# An antibody Fv against a gamma-butyrobetaine hydroxylase-like domain

The surface this antibody covers consists mostly of strands, with adjoining loops and a tryptophan from a helix. It mixes nonpolar side chains with lysines, an arginine and glutamates, and belongs to a bacterial gamma-butyrobetaine hydroxylase-like N-terminal domain-containing protein.

Target sequence: MDHFPTKISANRTNRILTIEWDDGHVSQYPFGLLRAACPCASCRGGHEYMRSEPDEEVFEVNLPESPATRMKKLEAVGSYAITIEWEDGHHFGIFNWHYLRKLCPCEICRPSK

Starting design: VH: QITLKESGPTLVKPTQTLTLTCTVSGFDFTIFELNWIRQPPGKALEWLGVIILPWLEDYNAAFMSRLTITKDNSKNQVVLTMNNMDPVDTATYYCARSSRSRRDDYFDYWGQGTLVTVSS VL: DIQMTQSPSSLSASVGDRVTITCKASQDISNYLAWYQQKPGKAPKLLIYDASTRATGVPDRFSGSGYGTDFTFTISSLQPEDIATYFCQQYLNDDFTFGQGTKLEIK

Modelled complex:
Amino acid sequence: MDHFPTKISANRTNRILTIEWDDGHVSQYPFGLLRAACPCASCRGGHEYMRSEPDEEVFEVNLPESPATRMKKLEAVGSYAITIEWEDGHHFGIFNWHYLRKLCPCEICRPSK
Amino acid sequence: QITLKESGPTLVKPTQTLTLTCTVSGFDFTIFELNWIRQPPGKALEWLGVIILPWLEDYNAAFMSRLTITKDNSKNQVVLTMNNMDPVDTATYYCARSSRSRRDDYFDYWGQGTLVTVSS
Amino acid sequence: DIQMTQSPSSLSASVGDRVTITCKASQDISNYLAWYQQKPGKAPKLLIYDASTRATGVPDRFSGSGYGTDFTFTISSLQPEDIATYFCQQYLNDDFTFGQGTKLEIK
């Protein structure tokens, strides 16, 4: 079951990306999580690691505030993804809607034990 | 000939909703981003937000709870809606374009501006 | 937020003078800095981008320099039509903060 965004926006003061989905769900992503989960080849250790779902370990990473986690620019990639440029110049990650939905850190999507 | 033109001028009462339209011509509206920027009397310019696609928006955090920007490519229009206006929101409001190029986030063309006055 | 601080707040000079205005960022913004001219009652006009590149059609007397946190805007020979407020803008990130402006007057 594929979900599509109806609204995407960033709050650079709170360092949160918000996605409203077509099923009414709302996802809020800390910038540190987005950087840790960057799906590009260089961030995931090669082209064979460019996958449709985030690694579970990204939810345990607490990336600090830094140029690497400050969002410079947010852009669309066709109708199927976004890309994020960070203040350290990194911009290679393509975050498609399936990947982003699987990355949602909320209690519903990622229940705590 | 590149043109951007804001609707107005507008007088609103406190708590009312402001709606401004920017009509553009002379460039490819689909590859340039339209921004709203305001200037309170005697103060610095404040960037309010940009709309990139109908579902992709970016806002100044101080305003995002009451601000909506929409884009109609068929009409070459961008619309600003700002709820719960207060006298401190009195300003000249501009639309301005920036390039969709990843590095060109300065504002190369501006509308003439429109005065919005918020008073009882 | 990246704070942009301009000096001076106002300036009087004679036609033909060299005028210098500075802009300081609260953090390193590389060369992501633009300068604008705003005449009374008019919209801003872009003069300089990427700290030092003149926009198309901008006269050679306008120049900019700097990198990191300290930036300078210069008018090499002031003309009567240069009466305006000048301000900088950072675009390192999408919060796009502006300097408070420097009002320039002719003596």
């Amino acid at each position: 079951m594929d979900h599509f965004p109806t609204k995407i926006s960033a709050n650079r003061t709170n360092r949160i990306l918000t996605i409203e989905w077509d099923d009414g769900h709302v996802s809020q992503y800390p910038f540190g999580l987005l950087r840790a989960a960057c799906p590009c080849a260089s961030c995931r250790g090669g082209h064979e690691y460019m996958r449709s779902e985030p690694d579970e370990e990204v939810f345990e990473v607490n990336l600090p505030e830094s140029p690497a986690t400050r969002m410079k620019k947010l852009e669309a990639v066709g109708s199927y993804a976004i890309t994020i440029e960070w203040e350290d110049g990194h911009h290679f990650g393509i975050f498609n809607w399936h990947y982003l939905r699987k990355l949602c850190p909320c209690e519903i999507c990622r229940p705590s034990k | 000939q590149i043109t951007l033109k804001e609707s107005g001028p507008t007088l609103v009462k406190p708590t009312q909703t402001l709606t401004l339209t920017c009509t553009v011509s002379g460039f490819d509206f689909t590859i340039f981003e339209l921004n709203w920027i305001r200037q309170p009397p005697g103060k610095a310019l404040e960037w309010l937000g940009v709309i990139i696609l109908p579902w992709l928006e970016d806002y100044n955090a101080a305003f995002m709870s009451r601000l909506t920007i929409t884009k109609d490519n068929s009409k070459n229009q961008v619309v600003l809606t700002m709820n719960n206006m207060d006298p401190v929101d009195t300003a000249t409001y501009y639309c301005a374009r920036s390039s969709r190029s990843r590095r060109d986030d300065y504002f190369d063309y501006w509308g003439q501006g429109t005065l919005v006055t918020v008073s009882s | 937020d990246i704070q942009m601080t301009q000096s001076p707040s106002s300036l009087s000079a004679s036609v033909g003078d060299r005028v210098t205005i500075t802009c300081k960022a609260s953090q390193d913004i590389s060369n992501y800095l633009a300068w604008y001219q705003q005449k009374p009652g008019k919209a801003p006009k872009l003069l300089i981008y990427d700290a030092s590149t003149r926009a198309t059609g901008v006269p050679d007397r306008f120049s900019g320099s700097g990198y990191g946190t300290d930036f300078t805007f210069t008018i090499s020979s002031l003309q009567p039509e240069d009466i305006a407020t000048y301000f900088c803008q950072q675009y390192l990130n999408d919060d796009f903060t502006f300097g408070q402006g420097t009002k320039l007057e002719i003596k």

All structures and binding effects here are computed predictions, plausible but unmeasured. Binder residues are marked VH or VL and numbered sequentially along each chain; unmarked residues belong to the target. Each design mutates the template, meaning the best design so far.

## 1. VL Q27V and VL D94W

Does a design with VL Q27V and VL D94W bind better or worse than the starting template? Far worse, the prediction says. In CDR-L3, VL Asp94 forms a salt bridge with target Arg12, packs against Arg12 and Lys73, and shares a backbone hydrogen bond with Lys72. VL Gln27, in CDR-L1, only grazes Glu87. The variant cannot be placed reliably. Losing the acid is a plausible cause, but either mutation could contribute.

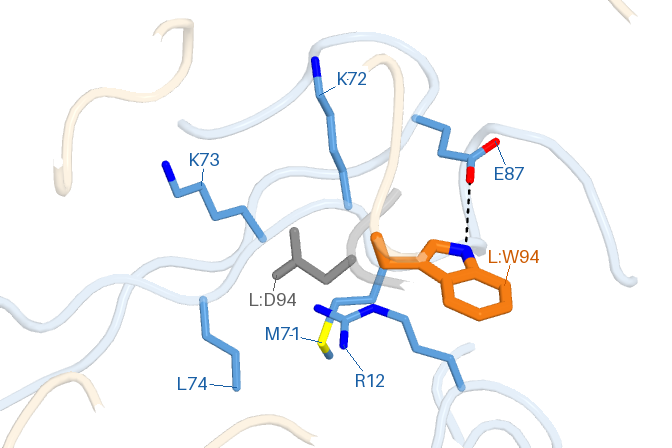
VL D94W, with the old side chain gray, the new one orange, and target residues including Arg12, Lys72 and Lys73 blue. Each close-up shows one of several predicted models, with close polar atoms joined by dashes; the text goes by what most predictions agree on, which may be fewer bonds.

## 2. VH L56I

If the binder carried VH L56I, would binding strengthen? No, it is predicted to weaken sharply. VH Leu56, in CDR-H2, rests against target Ile8, Leu74, Glu75 and Ala76. Isoleucine is just as large and nonpolar, yet yields no dependable pose, suggesting that branching next to the backbone fits poorly here.

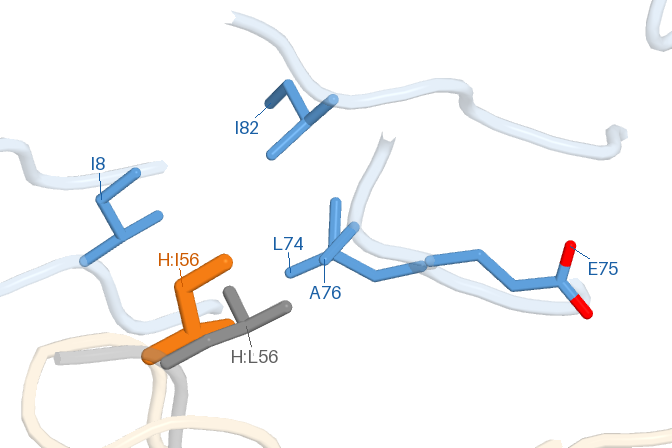
VH L56I beside target Ile8, Leu74, Glu75 and Ala76.

## 3. VH W55L

Does VH W55L help or hurt? It hurts predicted binding badly. VH Trp55, in CDR-H2, lies against target Ile8, Ala76 and Trp97 and makes a backbone hydrogen bond with Ile8. With leucine the binding arrangement is uncertain; the smaller side chain probably cannot reproduce the indole's fit.

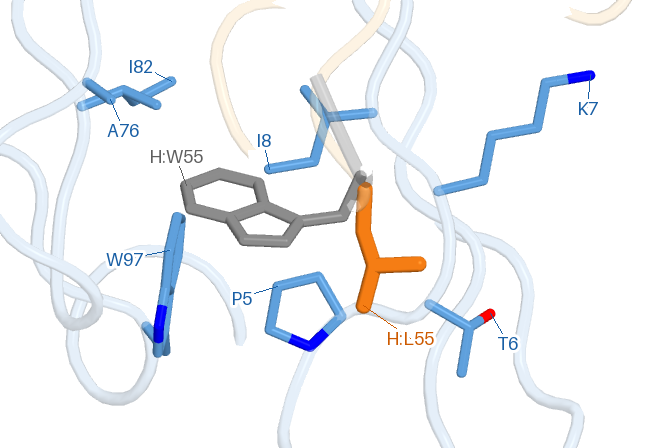
VH W55L with target Ile8, Ala76, Ile82 and Trp97.

## 4. VH W55F and VH R102S

Is a design with VH W55F and VH R102S better or worse than the template? Worse; computed binding drops. Phenylalanine offers a smaller ring to the patch around target Ile8. Serine cannot replace the salt bridge from VH Arg102, in CDR-H3, to Glu85, and has less reach toward that arginine's packing partners, Glu75 and His91. No trustworthy pose emerges, and the two effects cannot be separated.

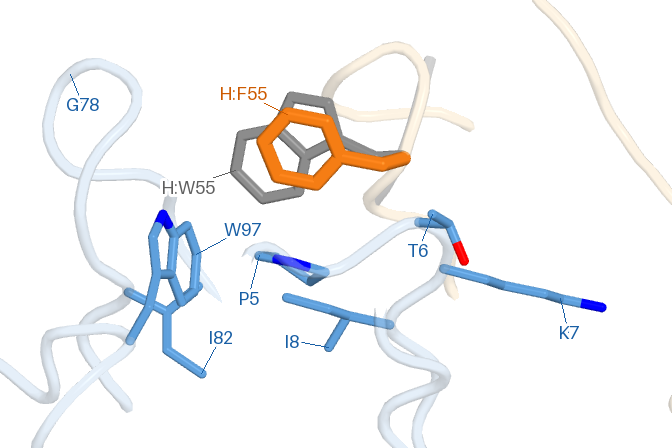
VH W55F with target Ile8, Ile82 and Trp97.

## 5. VH E57G

Would VH E57G make binding stronger? No, it is expected to weaken it. VH Glu57, in CDR-H2, packs and forms a salt bridge with target Lys7, while its backbone hydrogen-bonds to that of Ile8. Glycine removes the charge and may loosen the backbone, which could explain why the variant's placement is unclear.

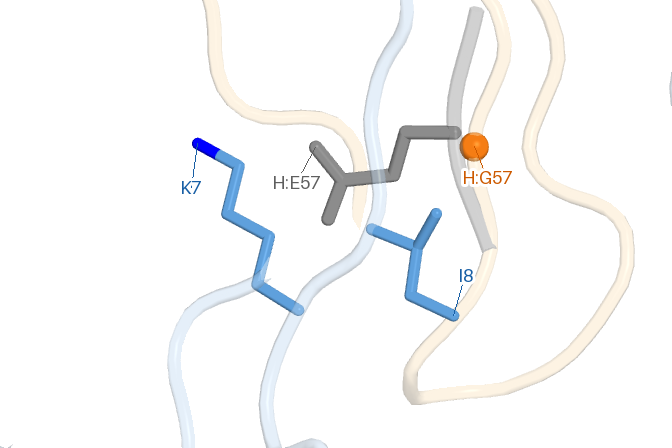
VH E57G beside target Lys7 and Ile8.

## 6. VH S101P

Does VH S101P help or hurt? It hurts greatly in the prediction. VH Ser101, in CDR-H3, only brushes target Lys73 and Glu75, and the variant has no reliable pose. Contacts do not explain the loss; a change in loop shape might.

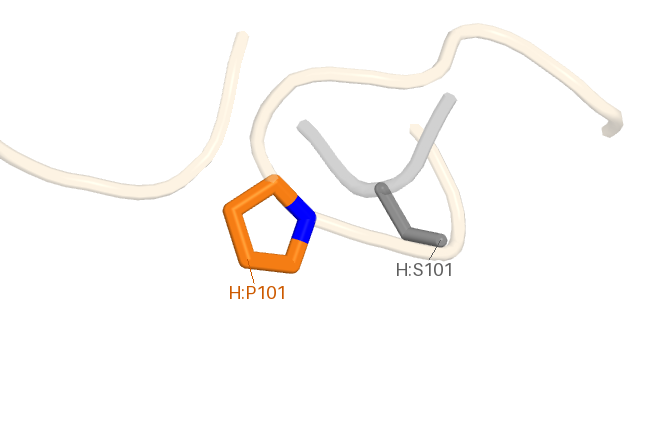
VH S101P laid onto the template's pose, with no target residue near enough to draw.

## 7. VL N93E and VL D94Y

With VL N93E and VL D94Y, is binding better or worse? Much worse, as modelled. In the template, VL Asn93 hydrogen-bonds to target Glu87, and VL Asp94 pairs with Arg12. Glutamate might repel Glu87, and tyrosine cannot form the salt bridge. Either could matter, but the new complex is too uncertain to inspect.

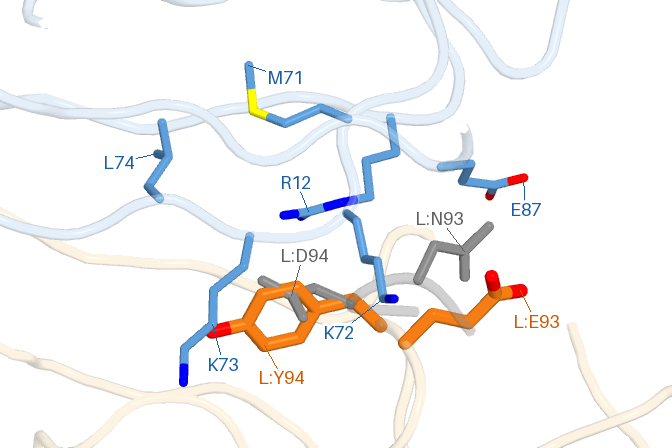
VL N93E and VL D94Y with target Arg12, Lys72, Lys73 and Glu87.

## 8. VH W55Y and VH D105F

If the binder carried VH W55Y and VH D105F, would it hold more tightly? No, predicted binding falls steeply. Tyrosine brings a smaller ring and a hydroxyl to the nonpolar patch under VH Trp55. Phenylalanine removes the charge that pairs VH Asp105, in CDR-H3, with target Lys73. The pose is unresolved, and neither mutation can be blamed alone.

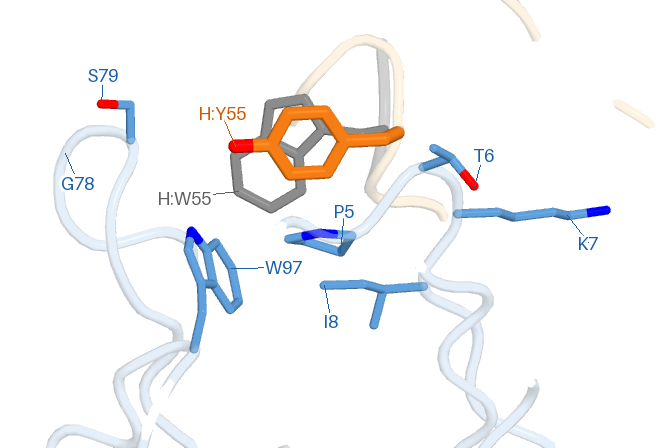
VH W55Y with target Ile8, Gly78, Ser79 and Trp97.

## 9. VH W55I

Is VH W55I a help or a hindrance? A major hindrance to computed binding. The packing of VH Trp55 against target Ile8, Ala76 and Trp97 gives way to a complex with no clear arrangement. As with leucine, nonpolar character alone seems insufficient.

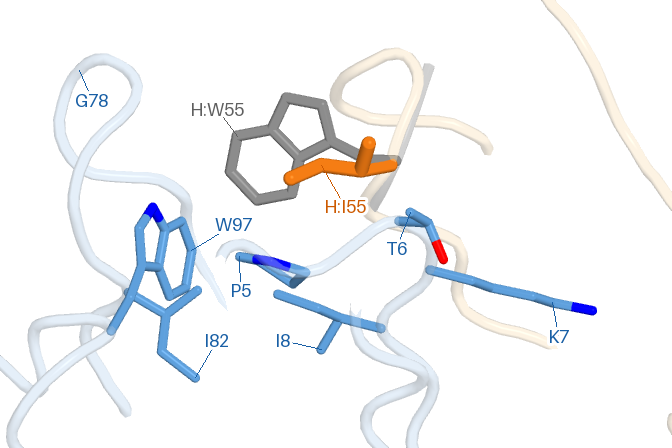
VH W55I with target Ile8, Ile82 and Trp97.

## 10. VH S101G

Does the VH S101G design bind better or worse? Far worse, by prediction. The serine's faint contact with target Lys73 and Glu75 again explains little, and no convincing pose results. Since flexible glycine and rigid proline both fare poorly, serine may support a particular CDR-H3 conformation.

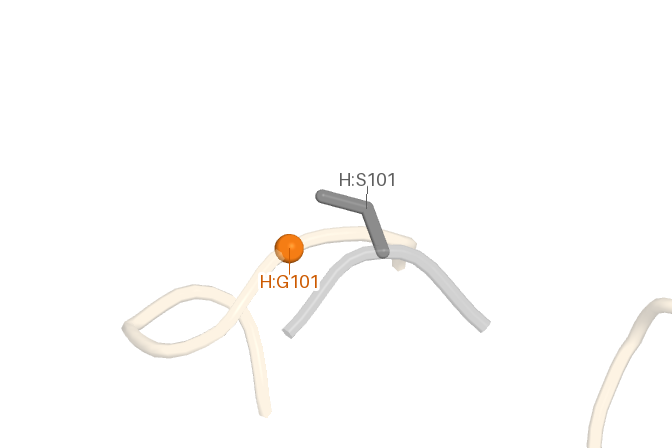
VH S101G, with no target residue near enough to draw.

## 11. VH L53V

Would VH L53V strengthen binding? Yes, predicted binding becomes much stronger. This CDR-H2 position packs against target Ala76 both before and after, while elsewhere VL Asp94 gains a salt bridge with Lys73. The shorter valine may let the binder settle more favorably, though its own contact does not show why. This design becomes the template.

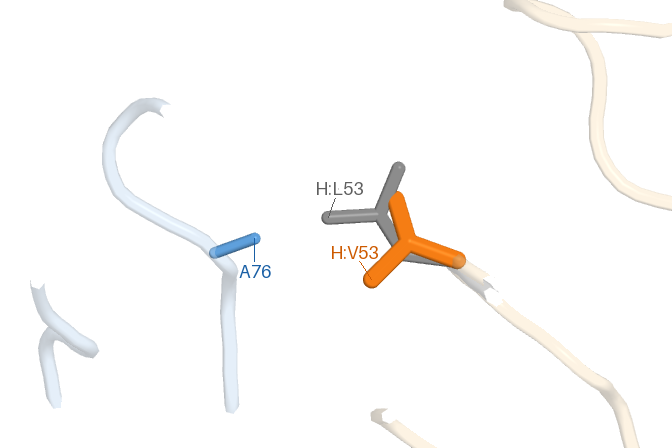
VH L53V beside target Ala76.

## 12. VL L92D

Does VL L92D help or hurt? It helps modelled binding. VL Leu92, in CDR-L3, hardly reaches target Lys72, whereas aspartate forms a salt bridge with it. VH Arg103 also gains packing against Lys73, and VL Asp94 a hydrogen bond to the Leu74 backbone. Engaging Lys72 probably contributes to the gain. The mutation joins VH L53V in the template.

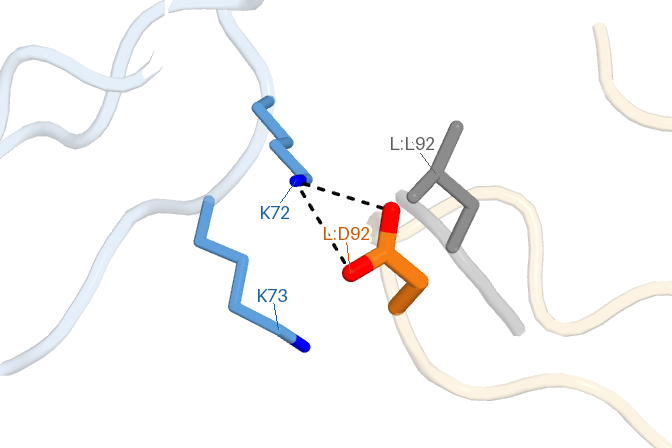
VL L92D beside target Lys72 and Lys73.

## 13. VH D58S and VL D92W

Is a design with VH D58S and VL D92W better or worse than the template? Better; predicted binding improves. In CDR-H2, serine gives up the salt bridge from VH Asp58 to target Arg12 and merely skims that residue. VL Trp92 trades the salt bridge with Lys72 for packing against Lys72 and Glu87. VH Arg103 also loses its packing against Lys73, and VL Asn93 its hydrogen bond to Glu87.

A broad ring lying along two long side chains may outweigh these losses, but neither mutation is tested alone. Both enter the template.

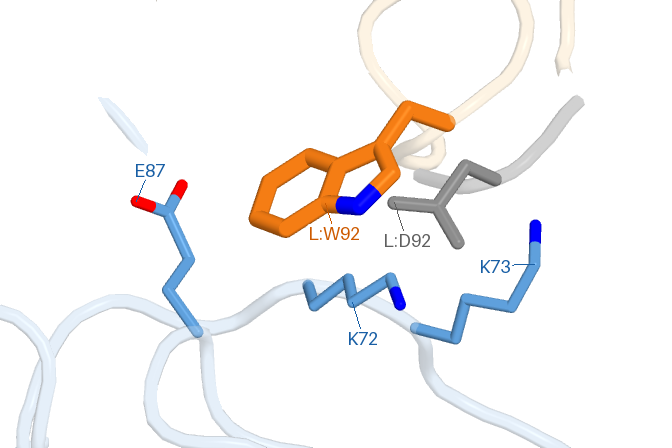
VL D92W with target Lys72, Lys73 and Glu87.

## 14. VL Q27N

If the binder carried VL Q27N, would binding get stronger? No, it is computed to become far weaker. VL Gln27 lightly touches target Glu87, and the shorter asparagine lightly touches Thr13 instead. Such marginal contacts do not account for so large a drop.

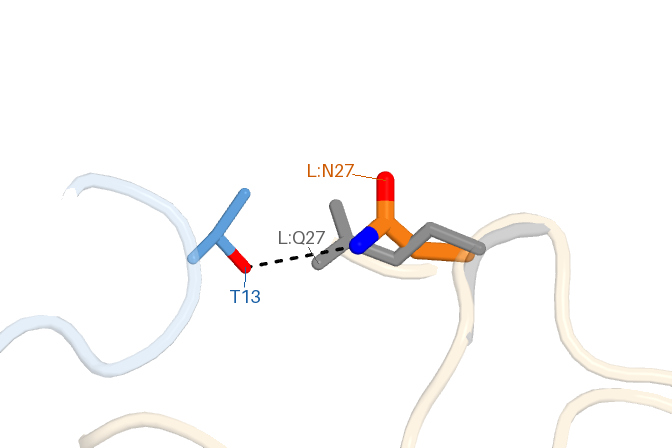
VL Q27N near target Thr13, with the template laid onto the new pose.

## 15. VH W55T and VH D105Q

Do VH W55T and VH D105Q help or hurt? Together they hurt predicted binding severely. In this template, VH Trp55 contacts target Thr6, Ile8, Ala76, Ile82 and Trp97, and VH Asp105 pairs with Lys73. Threonine is probably too small for that patch, and glutamine has no charge. The variant cannot be positioned with confidence, and each mutation's share is unknown.

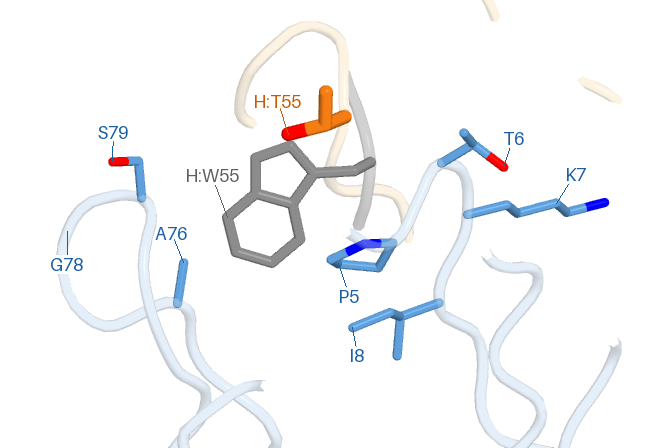
VH W55T laid onto the template's pose, near target Thr6, Ile8 and Ala76.

## 16. VL D94N

Does the VL D94N design bind better or worse? Worse; expected binding drops. Asparagine keeps the packing against target Lys73 and the hydrogen bonds to the Lys72 and Leu74 backbones. However, the salt bridges with Arg12 and Lys73 give way to a hydrogen bond with Arg12. With shape nearly unchanged, the missing charge is the likely cause.

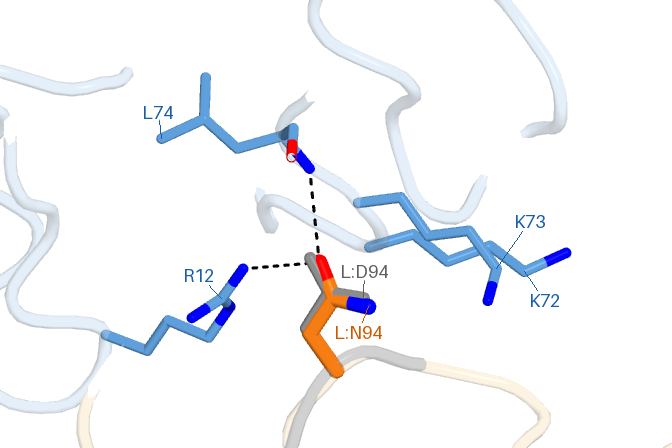
VL D94N with target Arg12, Lys72, Lys73 and Leu74.

## What the predictions favor

Design 13 ranks best, with predicted binding far better than the start. It differs from the starting sequence by VH L53V, VH D58S and VL L92W.

Final design: VH: QITLKESGPTLVKPTQTLTLTCTVSGFDFTIFELNWIRQPPGKALEWLGVIIVPWLESYNAAFMSRLTITKDNSKNQVVLTMNNMDPVDTATYYCARSSRSRRDDYFDYWGQGTLVTVSS VL: DIQMTQSPSSLSASVGDRVTITCKASQDISNYLAWYQQKPGKAPKLLIYDASTRATGVPDRFSGSGYGTDFTFTISSLQPEDIATYFCQQYWNDDFTFGQGTKLEIK

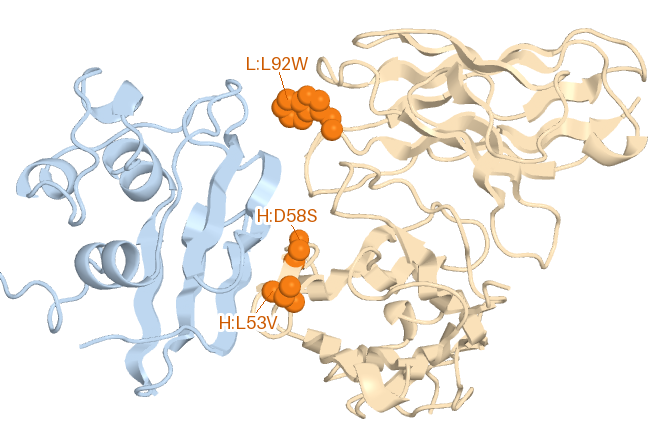
The whole final complex, with the target pale blue, the binder pale orange and the side chains that differ from the start as orange spheres.

The predictions favor a CDR-H2 that bonds to the backbone of target Ile8 and covers the nonpolar patch beside it. That calls for the broad ring of VH Trp55, the particular shape of VH Leu56, and the acid of VH Glu57 facing Lys7. Compact VH Val53 is preferred to leucine, and framework VH Met64, never varied, adds packing against Ala10 and Asn11.

The target's basic residues favor well-placed acids: VL Asp94 for Arg12 and Lys73, and VH Asp105 for Lys73, though the latter is only changed alongside another mutation. Not every salt bridge is needed. VL position 92 appears to benefit from engaging Lys72 through either charge or packing, and ranks best as tryptophan together with VH Ser58.

The predictions argue against shrinking VH Trp55, changing the branching of VH Leu56, or removing the charge of VH Glu57 or VL Asp94. They also favor keeping VH Ser101 and VL Gln27, where sparse contact does not make substitution safe.